The surface this binder covers is mostly helical, with many charged side chains set among hydrophobic patches. It belongs to a GntR-family transcriptional regulator from Corynebacterium.

Target sequence: MAESSDLLTPTKDAYRSVRTAILRGGLKPGEKLSPSALGKELGVSAGVVREALTRLTAEYLVSAEKNKGFRVYEITLDGLKHLSELRQLVEPAALAQSIEEGDVAWESEIIAAHHRLRRAPGQGTEVDDQGSDVHMLAHRRFHMALLSACGNPMMLETCRSLWDAGELYRRWGAARRDSAVWMKEHEDLVGHCLDRNIPAATELLRRHIGGTVEAVTELLATGGAYPVTELREE

The starting design is a 79-residue minibinder: MMTKEEVMLKVFKEIKEKFGIIVVPLSEDDPDRIFAENPKSKKQKEEILKFVDEQVDKYLENEEEAKRLKGMFRFLFKS

Co-folded model of the target and the binder:
């Protein structure tokens, strides 16, 4: 039976609102998050906001430091490397299960999700197009579709959470991969999944995840700080 | 007659229809994770939020729930 939205509570409202604002780019990496100011904006108590922000620290979207309060999680090369290492362990394992368990409905969904990704604004074009909101949604949906036949819900939730933590780096990070190579990797992932070729699919996914770290590492080898792109002015 | 969640989802669809701005849950089984496309300008953001106020008041009778839902939408598009 479907559960009612009567489960929406002030804490869930605050969590949802702040989380979305972070991932949409409305709150910037490192930005201070005042529970009292946010409570005023959201129409909830500061205590409700603190509870929501505490939940977000567990997702690597908010940091809480002694004497510094809450901030949007900062993006760093080390943070990206640590996140990438964990993703490279869990996502290929989920993919392997998905390929083992997937049926024709799953095959149809991954084909459709790939088609939507190819057609989203930014297909085969400029760096800015890879960062467009609609393209980022299609990209997330494609990767989650690949994993969707995995029979382990804890593994799937872990993959979703780690993907979302990575969105900070995808939105704010300046390093981008060659567009033609990137699109070809997505096409090849679909092919390997349809061929039920687990070794090829999981190895390609692992390299696909690691490619962003390689691009950022190369950029920083020229002596720069972690680059941050500017969002469009409102 | 409509629950708060039903109103929220209906207003998401109406925003897409009227403004072309996508607002959706990331999956059916995770209503706590929402994707929201950025409005194309500050003026469009204001138009969307005014529209949201009107639609929430139209569909949702409970004033306290309506205030919270409107607040959620305002923060959802915060920049």
């Amino acid at each position: 039976m479907a559960e009612s939205s009567d489960l929406l509570t002030p804490t869930k409202d605050a969590y949802r609102s702040v989380r979305t604002a972070i991932l949409r780019g409305g709150l910037k990496p490192g930005e201070k998050l005042s529970p009292s100011a946010l409570g005023k904006e959201l129409g909830v108590s500061a205590g409700v906001v603190r509870e929501a922000l505490t939940r977000l620290t567990a997702e690597y979207l908010v940091s809480a430091e002694k004497n510094k309060g809450f901030r949007v999680y900062e993006i760093t090369l080390d943070g990206l490397k640590h996140l990438s290492e964990l993703r490279q362990l869990v996502e290929p394992a989920a993919l392997a299960q998905s390929i083992e368990e997937g049926d024709v409905a799953w095959e149809s969904e991954i084909i459709a999700a790939h088609h939507r990704l190819r057609r989203a604004p930014g297909q085969g074009t400029e760096v800015d197009d890879q960062g467009s909101d609609v393209h980022m949604l299609a990209h997330r949906r494609f990767h989650m579709a690949l994993l969707s036949a995995c029979g382990n819900p804890m593994m799937l939730e872990t993959c979703r959470s780690l993907w979302d933590a990575g969105e900070l780096y995808r939105r704010w990070g300046a390093a981008r991969r060659d567009s033609a190579v990137w699109m070809k990797e997505h096409e090849d992932l679909v092919g390997h999944c349809l061929d039920r070729n687990i070794p090829a699919a999981t190895e390609l996914l692992r390299r696909h995840i690691g490619g962003t770290v390689e691009a950022v590492t190369e950029l920083l080898a020229t002596g720069g700080a972690y680059p941050v792109t500017e969002l469009r002015e409102e | 007659m409509m629950t708060k969640e039903e109103v929220m989802l209906k207003v998401f669809k109406e925003i897409k229809e009227k403004f072309g701005i996508i607002v959706v849950p990331l999956s059916e089984d995770d209503p706590d994770r929402i994707f929201a496309e950025n409005p194309k300008s500050k003026k469009q953001k204001e138009e969307i939020l005014k529209f949201v106020d009107e639609q929430v008041d139209k569909y949702l009778e409970n004033e306290e729930e309506a205030k919270r839902l409107k607040g959620m939408f305002r923060f959802l598009f915060k920049s």

All structures and binding outcomes here are computed, not measured. Each trial alters the template, meaning the best design so far, and is compared with it. Changes are always to the binder, and target residues are marked as such.

Problem 1. Loop residue D32 lies against target K12 and Y15 and forms salt bridges with target R16 and R55. F35, in strand 2, rests on target D133 and L137. How does D32->Y/F35->M fare?

Solution. It underperforms in silico. The pose shifts, with Y32 touching target K12 and R16, and M35 target D133 and V134. Losing the salt bridges is a plausible cause, though the two changes cannot be separated.

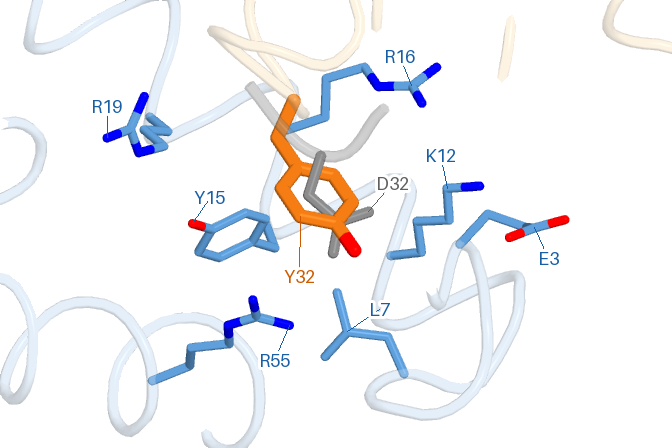
D32->Y near target K12, Y15, R16 and R55, with the old side chain gray, the new one orange and target residues blue. Dashes in these pictures mark polar contacts in a single prediction; some don't hold up in repeat predictions, and the text doesn't count them.

Problem 2. T3, in a loop, only grazes target S4. What does T3->I do?

Solution. The variant roughly matches the template. I3 finds no lasting partner, so its extra hydrophobic surface probably goes unused.

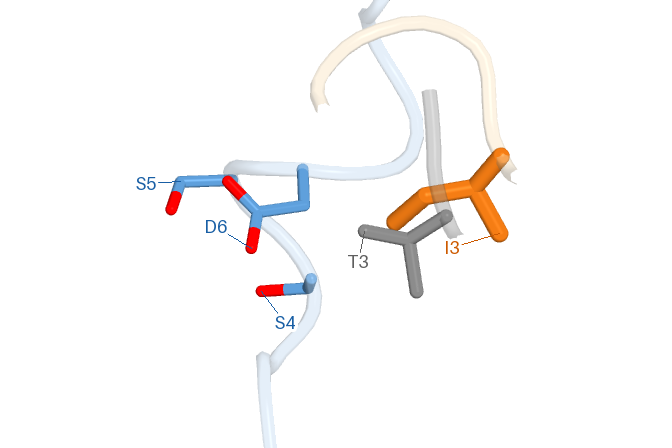
T3->I beside target S4, S5 and D6.

Problem 3. Of two loop serines, S41 has no stable target contact and S79 brushes target R24 and G26. What follows from S41->R/S79->Y?

Solution. The computed result is about level. R41 stays unengaged, while Y79 meets target A21, G26 and L27 and hydrogen-bonds to target E41. The pose shifts and D32 loses its salt bridge to target R16, so gains and losses may cancel.

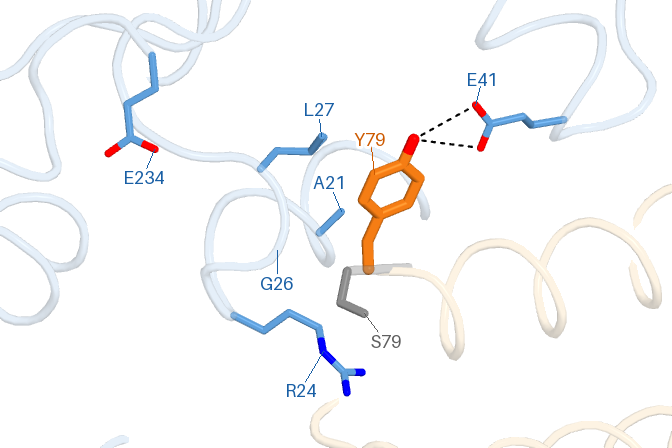
S79->Y with target A21, R24, G26, L27 and E41.

Problem 4. The backbone of loop residue P31 hydrogen-bonds to target R16, while D32 pairs with target R16 and R55. How does P31->I/D32->N compare?

Solution. It underperforms badly in silico, and no reliable binding pose emerges. Both trials that remove D32's charge lose ground, which suggests the charge matters, but losing proline's rigidity could also contribute.

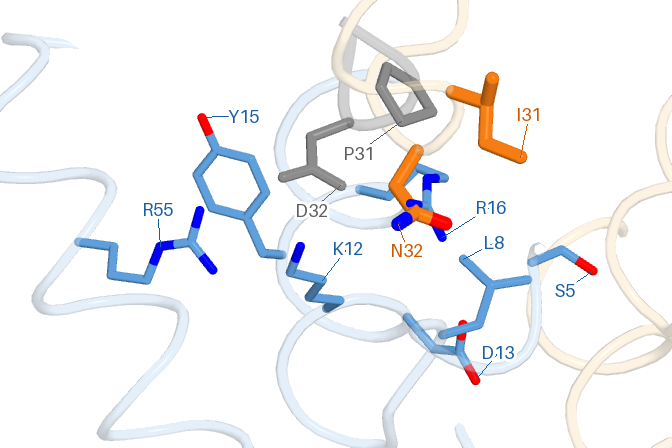
P31->I/D32->N laid onto the template's pose, near target K12, R16 and R55.

Problem 5. F77, in helix 3, hydrogen-bonds through its backbone to target R24. What comes of F77->D?

Solution. This change underperforms by a wide margin in silico, leaving the binder's placement uncertain. A backbone contact does not explain that. Perhaps the ring supports the binder's own core, where a charge would be costly.

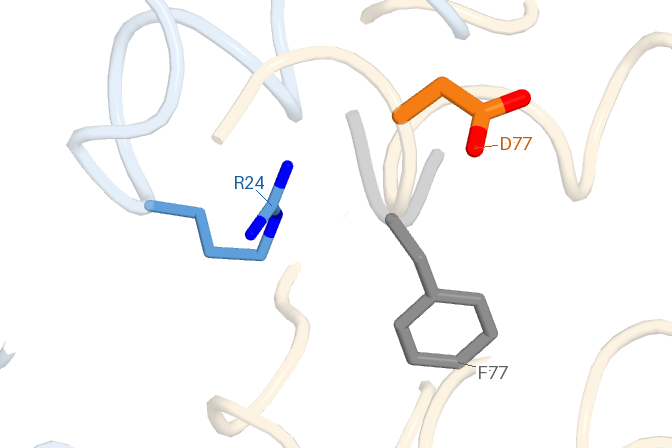
F77->D laid onto the template's pose, beside target R24.

Problem 6. Loop residue N38 hydrogen-bonds to target R24 and D133, and M72 in helix 3 leans on target R16. What is the effect of N38->S/M72->F?

Solution. Predicted performance hardly moves. S38 still bonds to target D133 but releases target R24, while F72 covers target R16 and S17. A new backbone bond from A36 to target R24 may compensate.

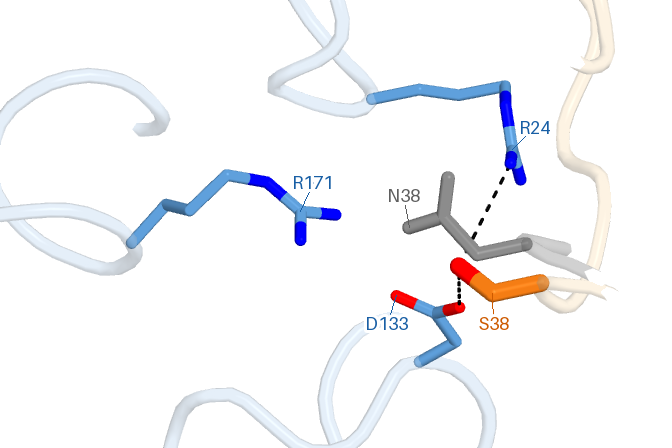
N38->S with target R24, D133 and R171.

Problem 7. E5, in helix 1, sits against target L8. Where does E5->Y land?

Solution. It is about even with the template. Y5 reaches target L7 as well as L8, but more packing here apparently adds little.

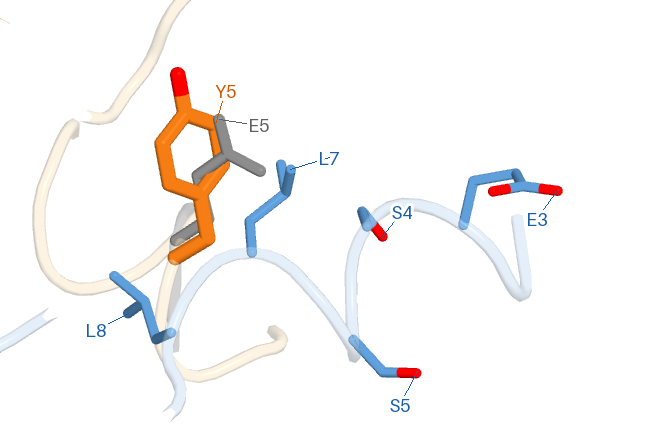
E5->Y near target L7 and L8.

Problem 8. P39 lies in a loop and makes no persistent target contact. How does P39->T perform?

Solution. In silico, it underperforms. T39 makes no steady contact either, so direct contacts offer no explanation. Proline may hold the loop in a shape that presents the neighboring N38.

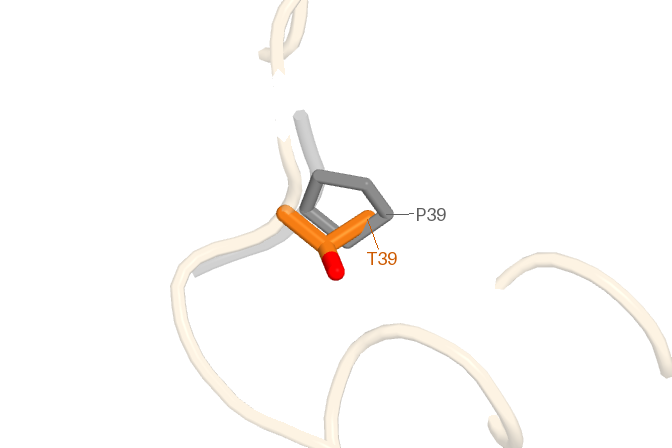
P39->T, with no target residue close enough to draw.

Problem 9. R33, in strand 2, forms a salt bridge with target E157 but presses against the similarly charged target R19. What happens with R33->Y?

Solution. The two designs roughly tie. In a shifted pose, Y33 rests on target L23 and R140. New packing and relief from repulsion may offset the lost salt bridge.

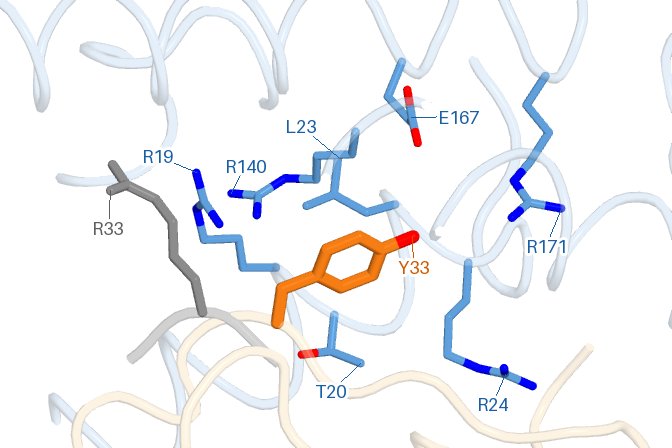
R33->Y among target R19, L23 and R140.

Problem 10. F77 in helix 3 reaches target R24 only through its backbone. What does F77->E bring?

Solution. It underperforms severely in silico, with no dependable pose. Two acids of different length now fare alike, supporting the inference that this position needs hydrophobic bulk despite the arginine nearby.

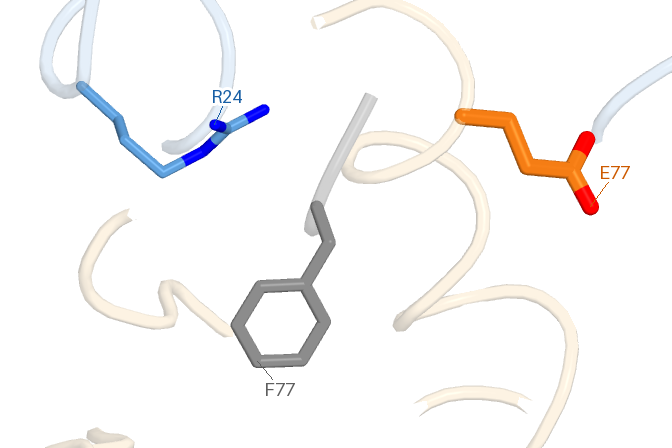
F77->E laid onto the template's pose, next to target R24.

Problem 11. Strand residue R33 is attracted by target E157 and lies close to the positive target R19. How does R33->K fare?

Solution. It outperforms the template in silico and replaces it. K33 keeps the salt bridge, remains beside target R19 and adds packing against target Y15. The slimmer lysine may fit this spot better while preserving the charge pair that tyrosine gives up.

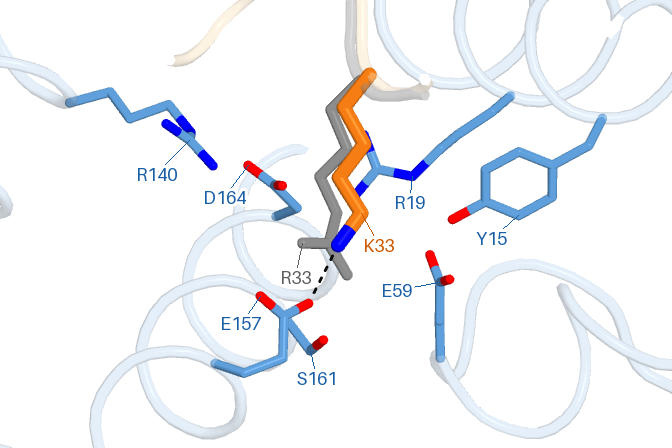
R33->K with target Y15, R19 and E157.

Problem 12. K33 now touches target Y15, R19 and E157, and R68 in helix 3 forms a salt bridge with target D13. What results from K33->Y/R68->F?

Solution. The pair underperforms in silico. The pose moves, Y33 meets target L23, and F68 lies on target D13 and L42. Packing seems a poor trade for these salt bridges. Since tyrosine only matches arginine at position 33, losing lysine could explain the decline, leaving the share of R68->F unclear.

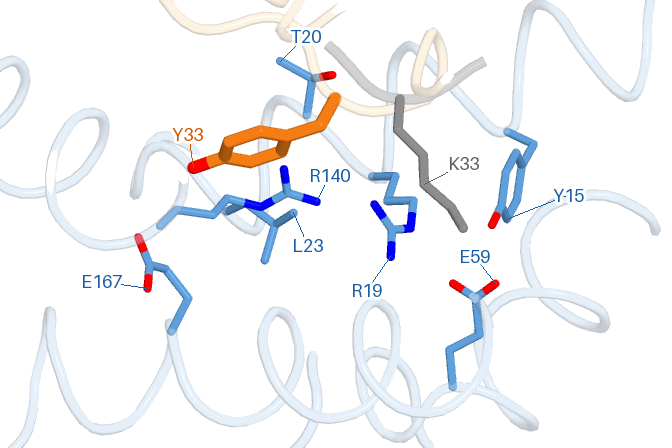
K33->Y near target Y15, R19 and L23.

Problem 13. Loop residue P39 has no regular partner on the target. What is the outcome of P39->R?

Solution. The variant underperforms heavily in silico and cannot be placed with confidence. Both replacements for this proline do harm, again suggesting a role in loop shape. The contacts do not show why arginine costs more.

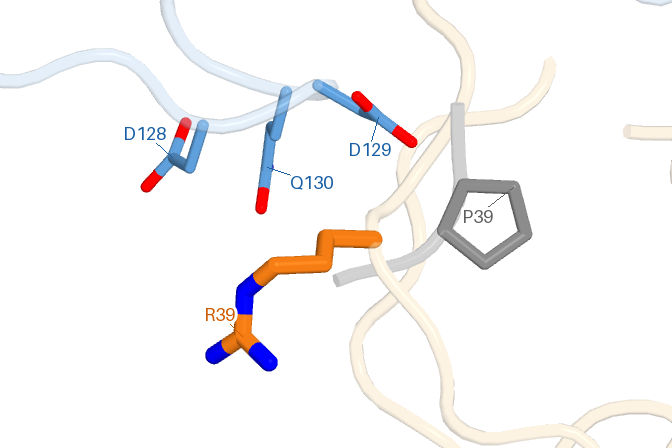
P39->R with target D128, D129 and Q130.

Problem 14. L76, in helix 3, contacts target T20, and its backbone hydrogen-bonds to target R24. How does L76->I compare?

Solution. Isoleucine outperforms leucine in silico and is carried forward. I76 keeps both contacts and adds target S17. Branching nearer the backbone may suit this target helix, even though I34 and F77 lose backbone bonds to the target.

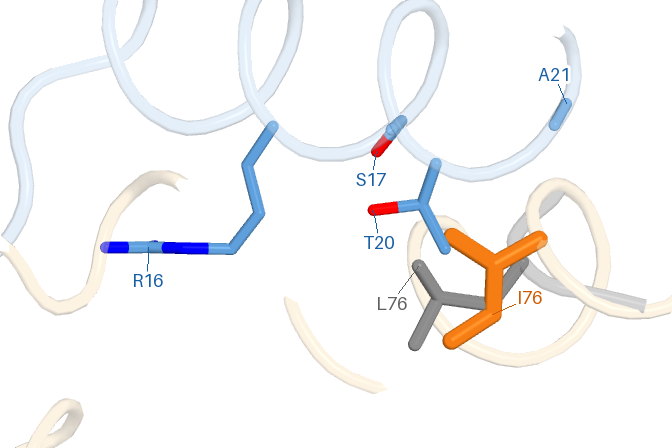
L76->I against target R16, S17, T20 and A21.

Problem 15. Loop residue S27 has no steady contact, while F75 in helix 3 covers target S17, V18, A21, L27, L38, E41 and L42. What does S27->E/F75->I do?

Solution. Together they outperform in silico, giving a new template. E27 forms salt bridges with target R140 and R160, and I75 holds the same patch apart from target A21 and L27. Elsewhere, S41 and K42 gain contacts with target E234 and L231. The new charge pairing is a likely contributor, but neither change is tested alone.

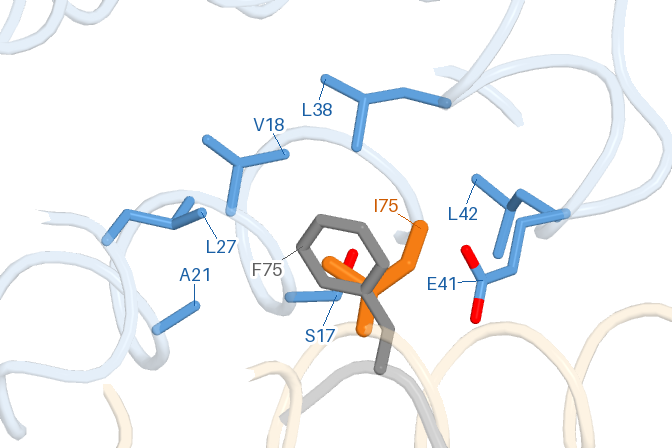
F75->I among target S17, V18, L38, E41 and L42.

Problem 16. E27 pairs from its loop with target R140 and R160. What follows from E27->D?

Solution. The prediction is essentially unchanged, and E27 stays. D27 keeps both salt bridges, suggesting that charge matters more than length here.

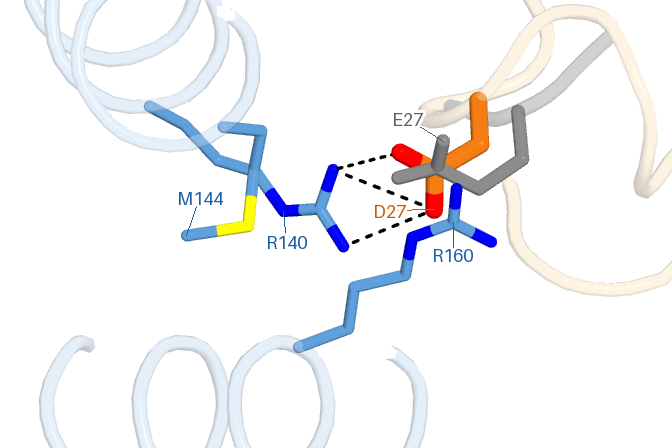
E27->D with target R140, M144 and R160.

Problem 17. Loop residue N38 hydrogen-bonds to target D133 and to both the side chain and backbone of target R24. How does N38->F perform?

Solution. It underperforms the template in silico. F38 lies against target R24 and keeps its backbone bond to target D133, but the side-chain hydrogen bonds disappear, as do contacts with target L231 and E234. Serine, tolerated alongside M72->F, can still hydrogen-bond, so polarity probably matters.

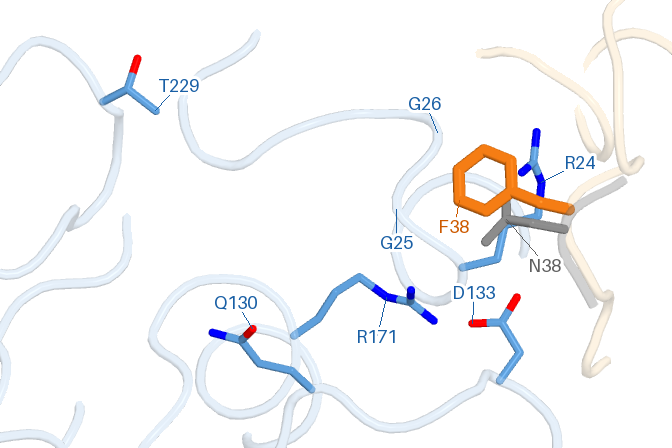
N38->F near target R24, Q130 and D133.

The best design comes from trial 15 and carries S27->E/R33->K/F75->I/L76->I. It far outperforms the start in silico, with a confidently predicted interface.

Final sequence: MMTKEEVMLKVFKEIKEKFGIIVVPLEEDDPDKIFAENPKSKKQKEEILKFVDEQVDKYLENEEEAKRLKGMFRIIFKS

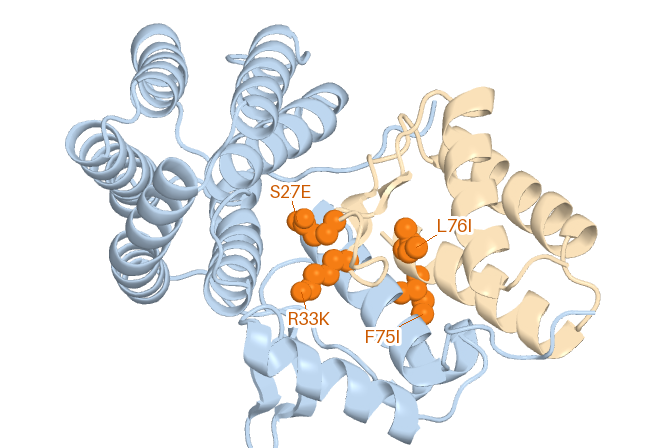
The final complex, with the target pale blue, the binder pale orange and side chains that differ from the start as orange spheres.

The predictions favor a binder that combines close hydrophobic packing with matched charges. In helix 3, they favor isoleucine at 76 against target S17 and T20, and accommodate it at 75 against target V18, L38 and L42. Among the charges, they point to an acid at 27 for target R140 and R160, aspartate at 32 for target R16, and lysine at 33 for target E157, with R68 retained opposite target D13. The evidence for charge at 27, 32 and 68 comes from paired changes. Position 38 appears best served by a small hydrogen-bonding side chain facing target R24 and D133.

The predictions disfavor an acid at 77, phenylalanine at 38 and replacement of P39. Even side chains that make no direct contact, like those of P39 and F77, may be needed to hold the interface in shape.